Changes to a minibinder against LptC

The target was the LPS export ABC transporter periplasmic protein LptC, from Bacteroidota.

Target sequence: MRKLVFLVCIAFSCTEEKDAQKGNMDYNGPVLEADNINVIHSDSGYVKIRMSTAKQLRYASGEEVYPKPVYVTFLDKNGVEYSRLRGDSARYIKGENLYVMRGNVLINNTKENQSLATDELFWNPTTRKIYSEKKVDIKTPRENFTALGGMEAEQDFSKYTLRRSRGTVVVDSIRTIVDTTSN

Starting binder, the first reference: SSEAVRIFSQLSPEERERVKPYLRKALARVERMRKRVRSGEIPLSPSGKLRMLVRLYRMREAIQEMLAM

Computed backbone of the complex, before any changes:
Amino acid sequence: MRKLVFLVCIAFSCTEEKDAQKGNMDYNGPVLEADNINVIHSDSGYVKIRMSTAKQLRYASGEEVYPKPVYVTFLDKNGVEYSRLRGDSARYIKGENLYVMRGNVLINNTKENQSLATDELFWNPTTRKIYSEKKVDIKTPRENFTALGGMEAEQDFSKYTLRRSRGTVVVDSIRTIVDTTSN
Amino acid sequence: SSEAVRIFSQLSPEERERVKPYLRKALARVERMRKRVRSGEIPLSPSGKLRMLVRLYRMREAIQEMLAM
Repeated sequence: MRKLVFLVCIAFSCTEEKDAQKGNMDYNGPVLEADNINVIHSDSGYVKIRMSTAKQLRYASGEEVYPKPVYVTFLDKNGVEYSRLRGDSARYIKGENLYVMRGNVLINNTKENQSLATDELFWNPTTRKIYSEKKVDIKTPRENFTALGGMEAEQDFSKYTLRRSRGTVVVDSIRTIVDTTSN
Repeated sequence: SSEAVRIFSQLSPEERERVKPYLRKALARVERMRKRVRSGEIPLSPSGKLRMLVRLYRMREAIQEMLAM
């Protein structure tokens, strides 16, 4: 039984959406605002993900916006960090279980010594997939390459597909190269 | 897209207001397509579904940005 359960520490704060609501009976600002968020996602009695950010906004649609830098740490069953993810901002799209990370998006996998940098990354924690249509720079111990057309990958980097890739190839490295053209 | 947003931002306020009803119709169309993709009405691979949802999200975001101007 491997359900990812999100445990959220509720922080109550006041809204600041004063002037944007003038002359309109429909309120389209956030319905919840929280500061200095630390979220622990656990499953089967151990912590799998730690997330921290300075601000969270939630809207009536169930959408969440993180206008400040977001830091995510991935932990194994022994509490050992194996990967980090950060972006300058994020948004959660309810109904699609999809996070959008934007600005200086960096993934560092400390177990495999791999890093990824891009301007925008989509992440579905349920399907464990990450996706980008922006330029992605990838560094491994043996290879540095750029996917000019983006990428799709498993969350753990066990498999990835690159679009319009360019790079430096180290002769003793194993890599997967796929064609650049999508349907 | 950023190009459509840029062009829209260069219109006069009066021209922007004349275009907004069409943007609201386009937004409704995007939201209907999102529902169809999520429900599986359109047969897509898992990878194709992800790509389509991302493209629809970007369209919604651009339209919402223009409507907020």

All structures and outcomes described here were computed, and none was measured in an experiment.

1. I7E was predicted to be neutral. On the binder's first helix, neither isoleucine nor glutamate made lasting contact with LptC, which probably explains why a new charge mattered so little. The starting binder remained the reference.

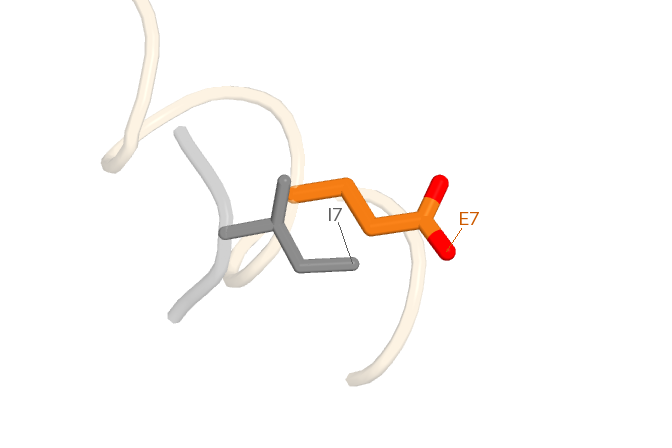
I7E, with the old side chain gray and the new one orange; target residues, blue in close-ups, are too distant to appear here. Only one of the repeated predictions is pictured each time, with dashes for its possible hydrogen bonds; a bond that most other predictions lack is treated as absent in the text.

2. R34Q came out behind in the prediction and was dropped. The arginine, on the binder's second helix, had formed a salt bridge with target E96. Glutamine is polar but uncharged, so losing that attraction was a likely cause, although the design could not be placed reliably on the target.

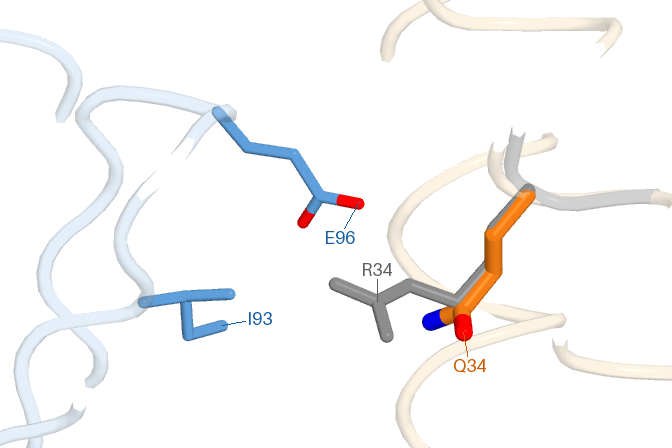
R34Q overlaid on the reference pose, with target I93 and E96.

3. M59A was expected to leave affinity about the same. Although it lay on the third helix, which supplied most of the binder's interface, neither methionine nor alanine engaged the target consistently. The reference stayed as it was.

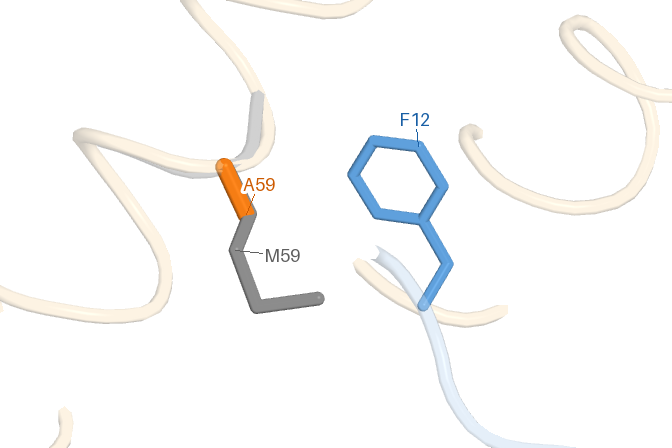
M59A near target F12, with the old binder overlaid on the new pose.

4. R29K+L53F+M59A was predicted to stabilize the complex and became the reference. Binder positions 29 and 59 had no persistent partners before or after, while F53 on the third helix lay against target E96, as leucine had. The binder shifted, bringing its R58 near the similarly charged target R102. The aromatic ring may have offered a broader packing surface, but only M59A had been tried alone, so the gain could not be assigned to one change.

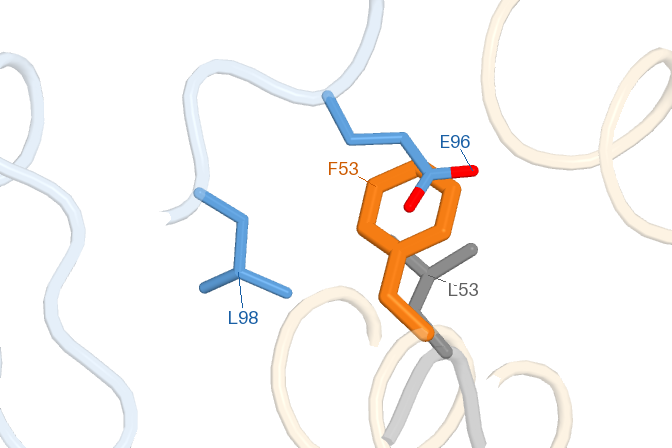
L53F beside target E96 and L98.

5. R34A+L50E+R51T was expected to reduce affinity sharply and was discarded. In the reference, binder R34 had paired with target E96, binder L50 and R51 had rested against target Y131, and R51 had also formed a salt bridge with target E152. No dependable pose emerged afterward. Removing positive charges while putting a carboxylate at a hydrophobic contact plausibly did cumulative damage.

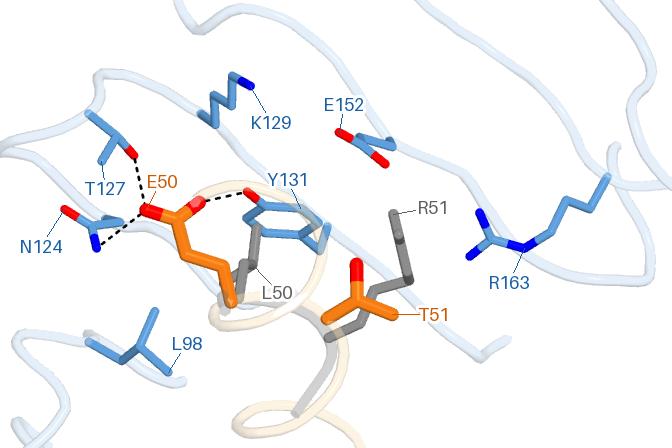
L50E+R51T among target residues including K129, Y131, E152 and R163.

6. R34N was predicted to be deleterious, leaving the reference in place. Asparagine still reached target E96, but through a hydrogen bond instead of a salt bridge. Binder R38 also lost its packing and charge pairing with E96, and binder R60 lost its salt bridge to target E63. A short, neutral amide apparently could not anchor this region as arginine had.

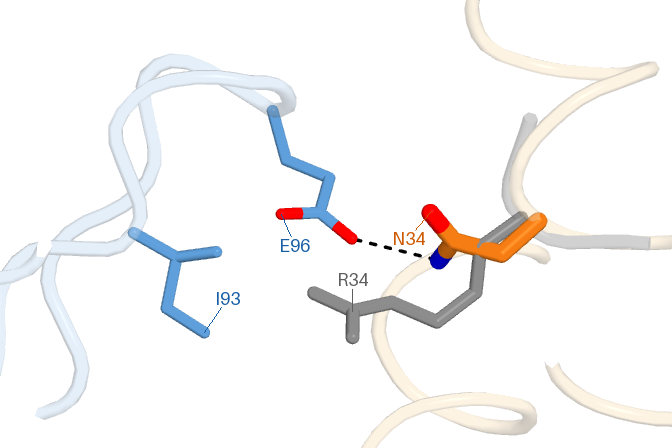
R34N with target I93 and E96.

7. I7E+Y22A+E31N came out ahead in the prediction and was carried forward as the reference. These positions, on the binder's first and second helices, had no sustained target contact in either form. The pose moved, and binder R58 settled against target F122. An indirect effect on how the helices sat was possible, but the changed residues' own contacts did not explain the gain, and I7E alone had earlier been neutral.

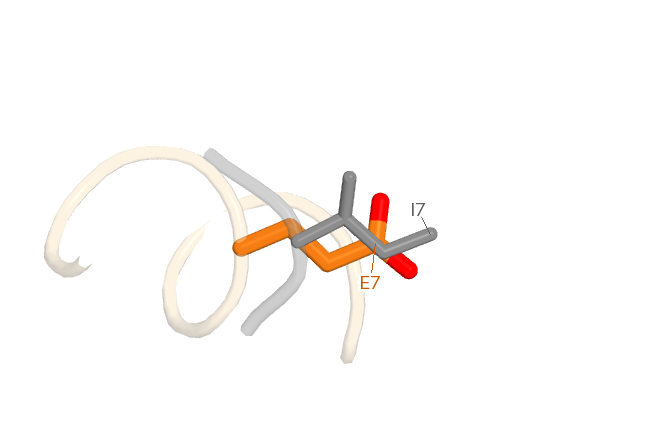
I7E, with no target residue near enough to draw.

8. E61Q was predicted to destabilize the complex and was not kept. The glutamate, on the binder's third helix, had made a salt bridge with target R102, whereas glutamine only grazed target R91 in a shifted pose. Because these side chains are similar in size, the comparison suggested that the negative charge itself mattered.

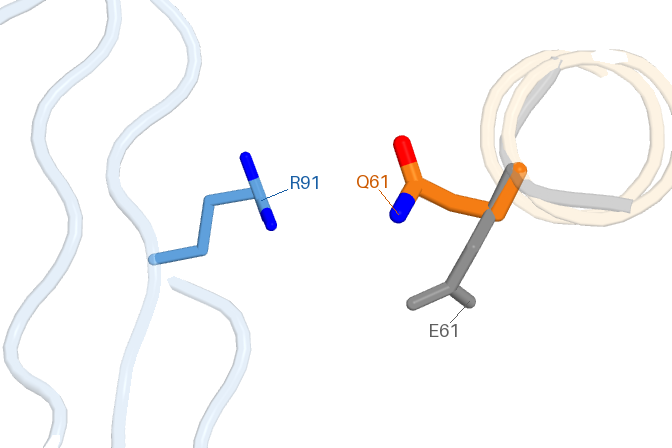
E61Q near target R91, with the old binder superimposed on the new pose.

9. R58L+R60M+E61F fell far behind the reference in the prediction and was rejected. Binder R58 had formed salt bridges with target E120 and E133 and leaned on F122, despite the nearby positive charges of target R102 and K134. Binder R60 and E61 had paired with target E63 and R102, respectively. The new design found no convincing placement, probably because hydrophobic side chains could not satisfy this charged surface.

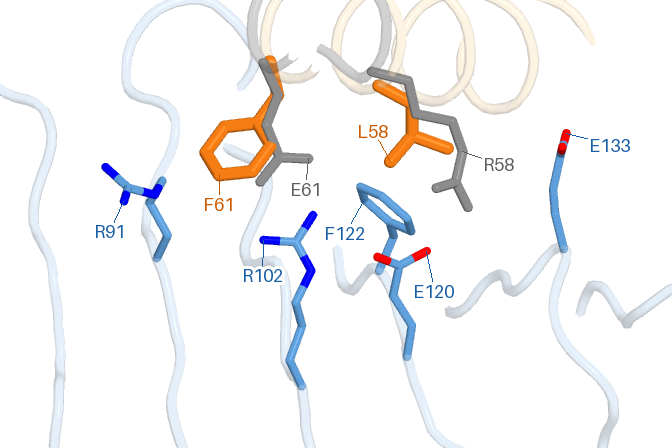
R58L+E61F with target R91, R102, E120, F122 and E133.

10. R34F was expected to reduce affinity greatly, so the reference kept its arginine. The ring lay against target E96 but could not form a salt bridge. As the pose shifted, binder Y57 lost its packing with target R91, binder R58 moved away from target F122 and R102, and binder R51 approached the positive target R163. Alongside the glutamine and asparagine results, this suggested that position 34 needed a positive charge, for which neither polarity nor bulk could substitute.

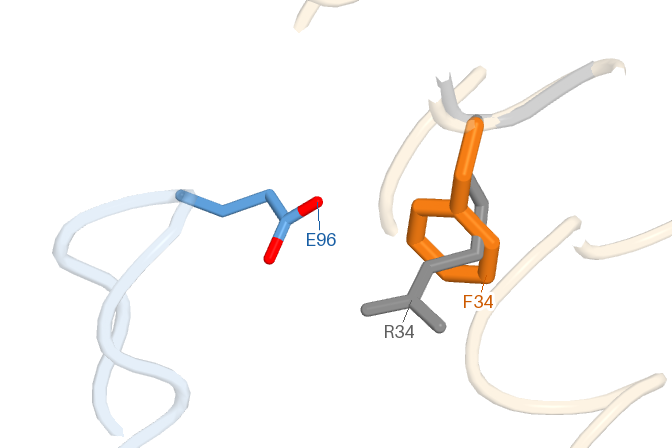
R34F beside target E96, with the old binder overlaid on the new pose.

11. V54A was expected to enhance affinity substantially and gave the new reference. Alanine, on the binder's third helix, retained valine's contacts with target F122 and Y131. Nearby, binder P46 gained packing against target T127 and K129, and binder L50 reached target F122, although binder S47 lost its hydrogen bond to target E152. The smaller side chain probably let the helix sit more snugly on the aromatic patch. Alanine also favors helices more than the beta-branched valine does, which may have helped.

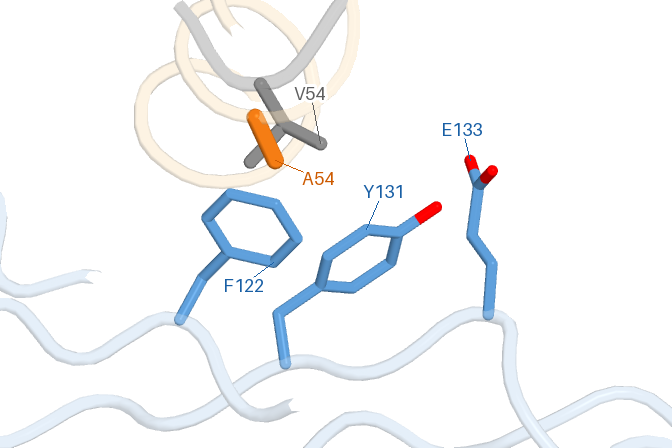
V54A with target F122, Y131 and E133.

12. With L50M, the design came out behind in the prediction, and leucine was retained. Leucine had nestled against target F122, K129, I130 and Y131. Methionine gave up F122, kept the others and extended to target W123 and N124. Binder R51 gained packing with target E152, while binder P46 lost target T127. The longer, more flexible chain reached farther but seemingly fitted less well.

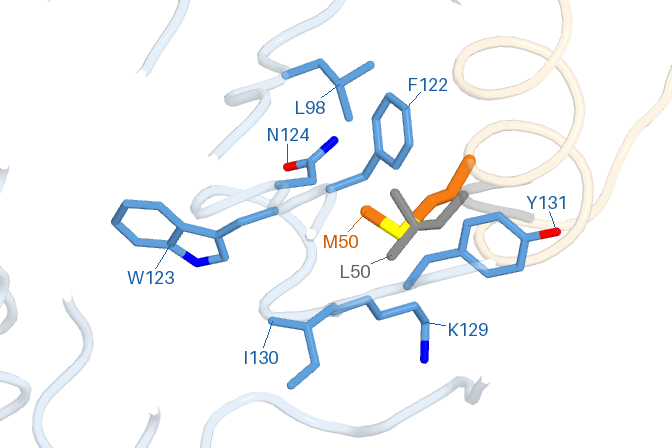
L50M amid target residues including F122, W123, N124 and Y131.

13. K29R+L50F+A54V was predicted to be deleterious, and the reference stood. Binder R29 brushed target V8, F12 and E17, where lysine had lacked a regular partner. Binder F50 kept leucine's contacts and added target L98, W123 and N124, while V54 met target F122 and Y131 as alanine had. However, the pose shifted, separating binder P46 from target T127 and K129 and breaking the salt bridge between binder R55 and target E133. Added bulk may have displaced the helix, though reversing V54A could have accounted for the loss by itself.

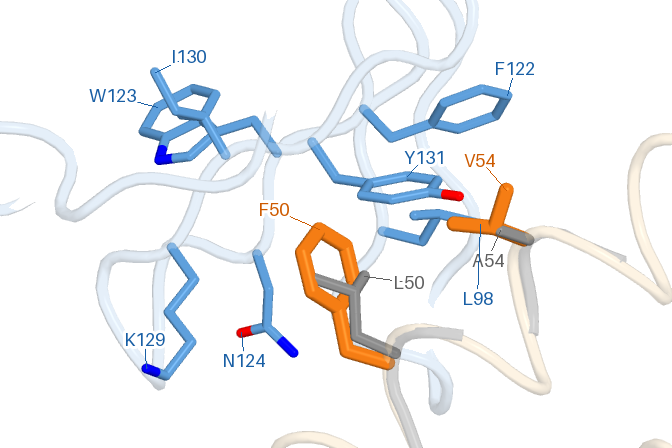
L50F+A54V near target F122, W123, N124 and Y131, with the old binder superimposed on the new pose.

14. R18E+F53E+A59M was predicted to destabilize the complex severely and was set aside. Binder positions 18 and 59 made no lasting target contact either way. At position 53, glutamate took phenylalanine's place against target E96, and binder R38 lost its salt bridge to that residue. Repulsion between the neighboring carboxylates was a plausible cause, though F53E was not tested alone.

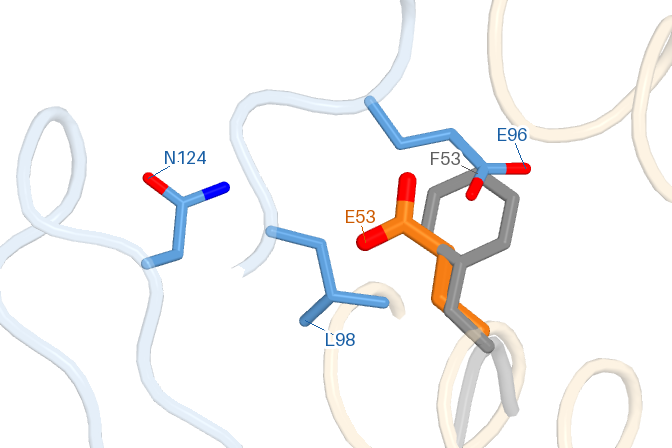
F53E with target E96, L98 and N124.

15. For S47Q+A54I+Y57I, a large reduction in affinity was expected, and none of the changes was kept. Binder S47 had only skimmed target K129 and E152, but A54 had sat against target F122 and Y131, and Y57 had covered target I93, V100 and F122. The new pose was too uncertain to interpret. Isoleucine may have crowded position 54 while failing to replace the broad ring at 57.

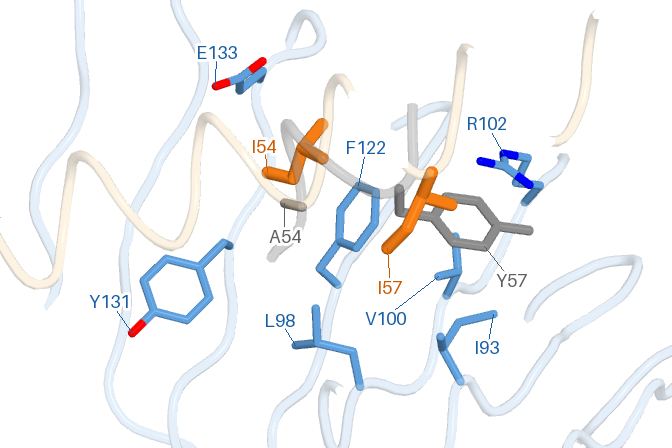
A54I+Y57I among target residues including I93, V100, F122 and Y131.

16. P46T+F53D+R55L was predicted to be strongly deleterious and did not replace the reference. Binder P46 had rested on target T127 and K129, F53 had lain against target E96, and R55 had paired with target E133. No trustworthy arrangement was found for the new design. An acid near E96, altered packing and a missing salt bridge could each have contributed.

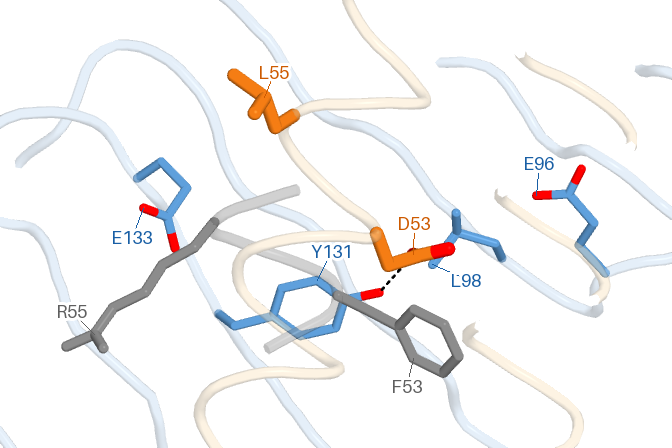
F53D+R55L with target E96, L98, Y131 and E133.

Design 11 was the best overall and came out far ahead of the starting binder in the prediction, with a confidently modelled interface. It carried I7E+Y22A+R29K+E31N+L53F+V54A+M59A.

Final sequence: SSEAVREFSQLSPEERERVKPALRKALAKVNRMRKRVRSGEIPLSPSGKLRMFARLYRAREAIQEMLAM

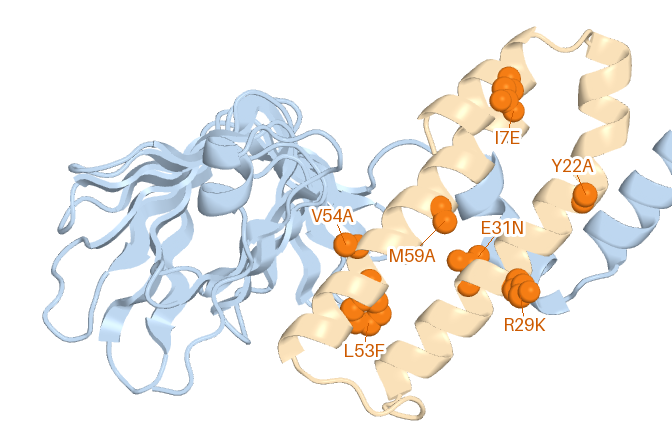
The final complex, with the target pale blue, the binder pale orange and side chains that differ from the start shown as orange spheres.

The predictions favored a binder whose third helix fitted closely over the target's strands around F122 and Y131. The clearest preferences were alanine over valine at binder position 54 and leucine over methionine at 50. Binder P46 against target T127 and K129, F53 against target E96, and the aromatic Y57 across target I93, V100 and F122 completed the packing, although none was varied alone.

Around this patch, the predictions favored complementary charges, with the firmest evidence for binder R34 facing target E96 and binder E61 facing target R102. Binder R38, R51, R55, R58 and R60 added salt bridges to the target's glutamates, but their separate contributions were not established. The changes to avoid, on this computed evidence, were removing those charge pairs, adding bulk at binder position 54 or perhaps 50, and probably placing an acid at 53 beside target E96.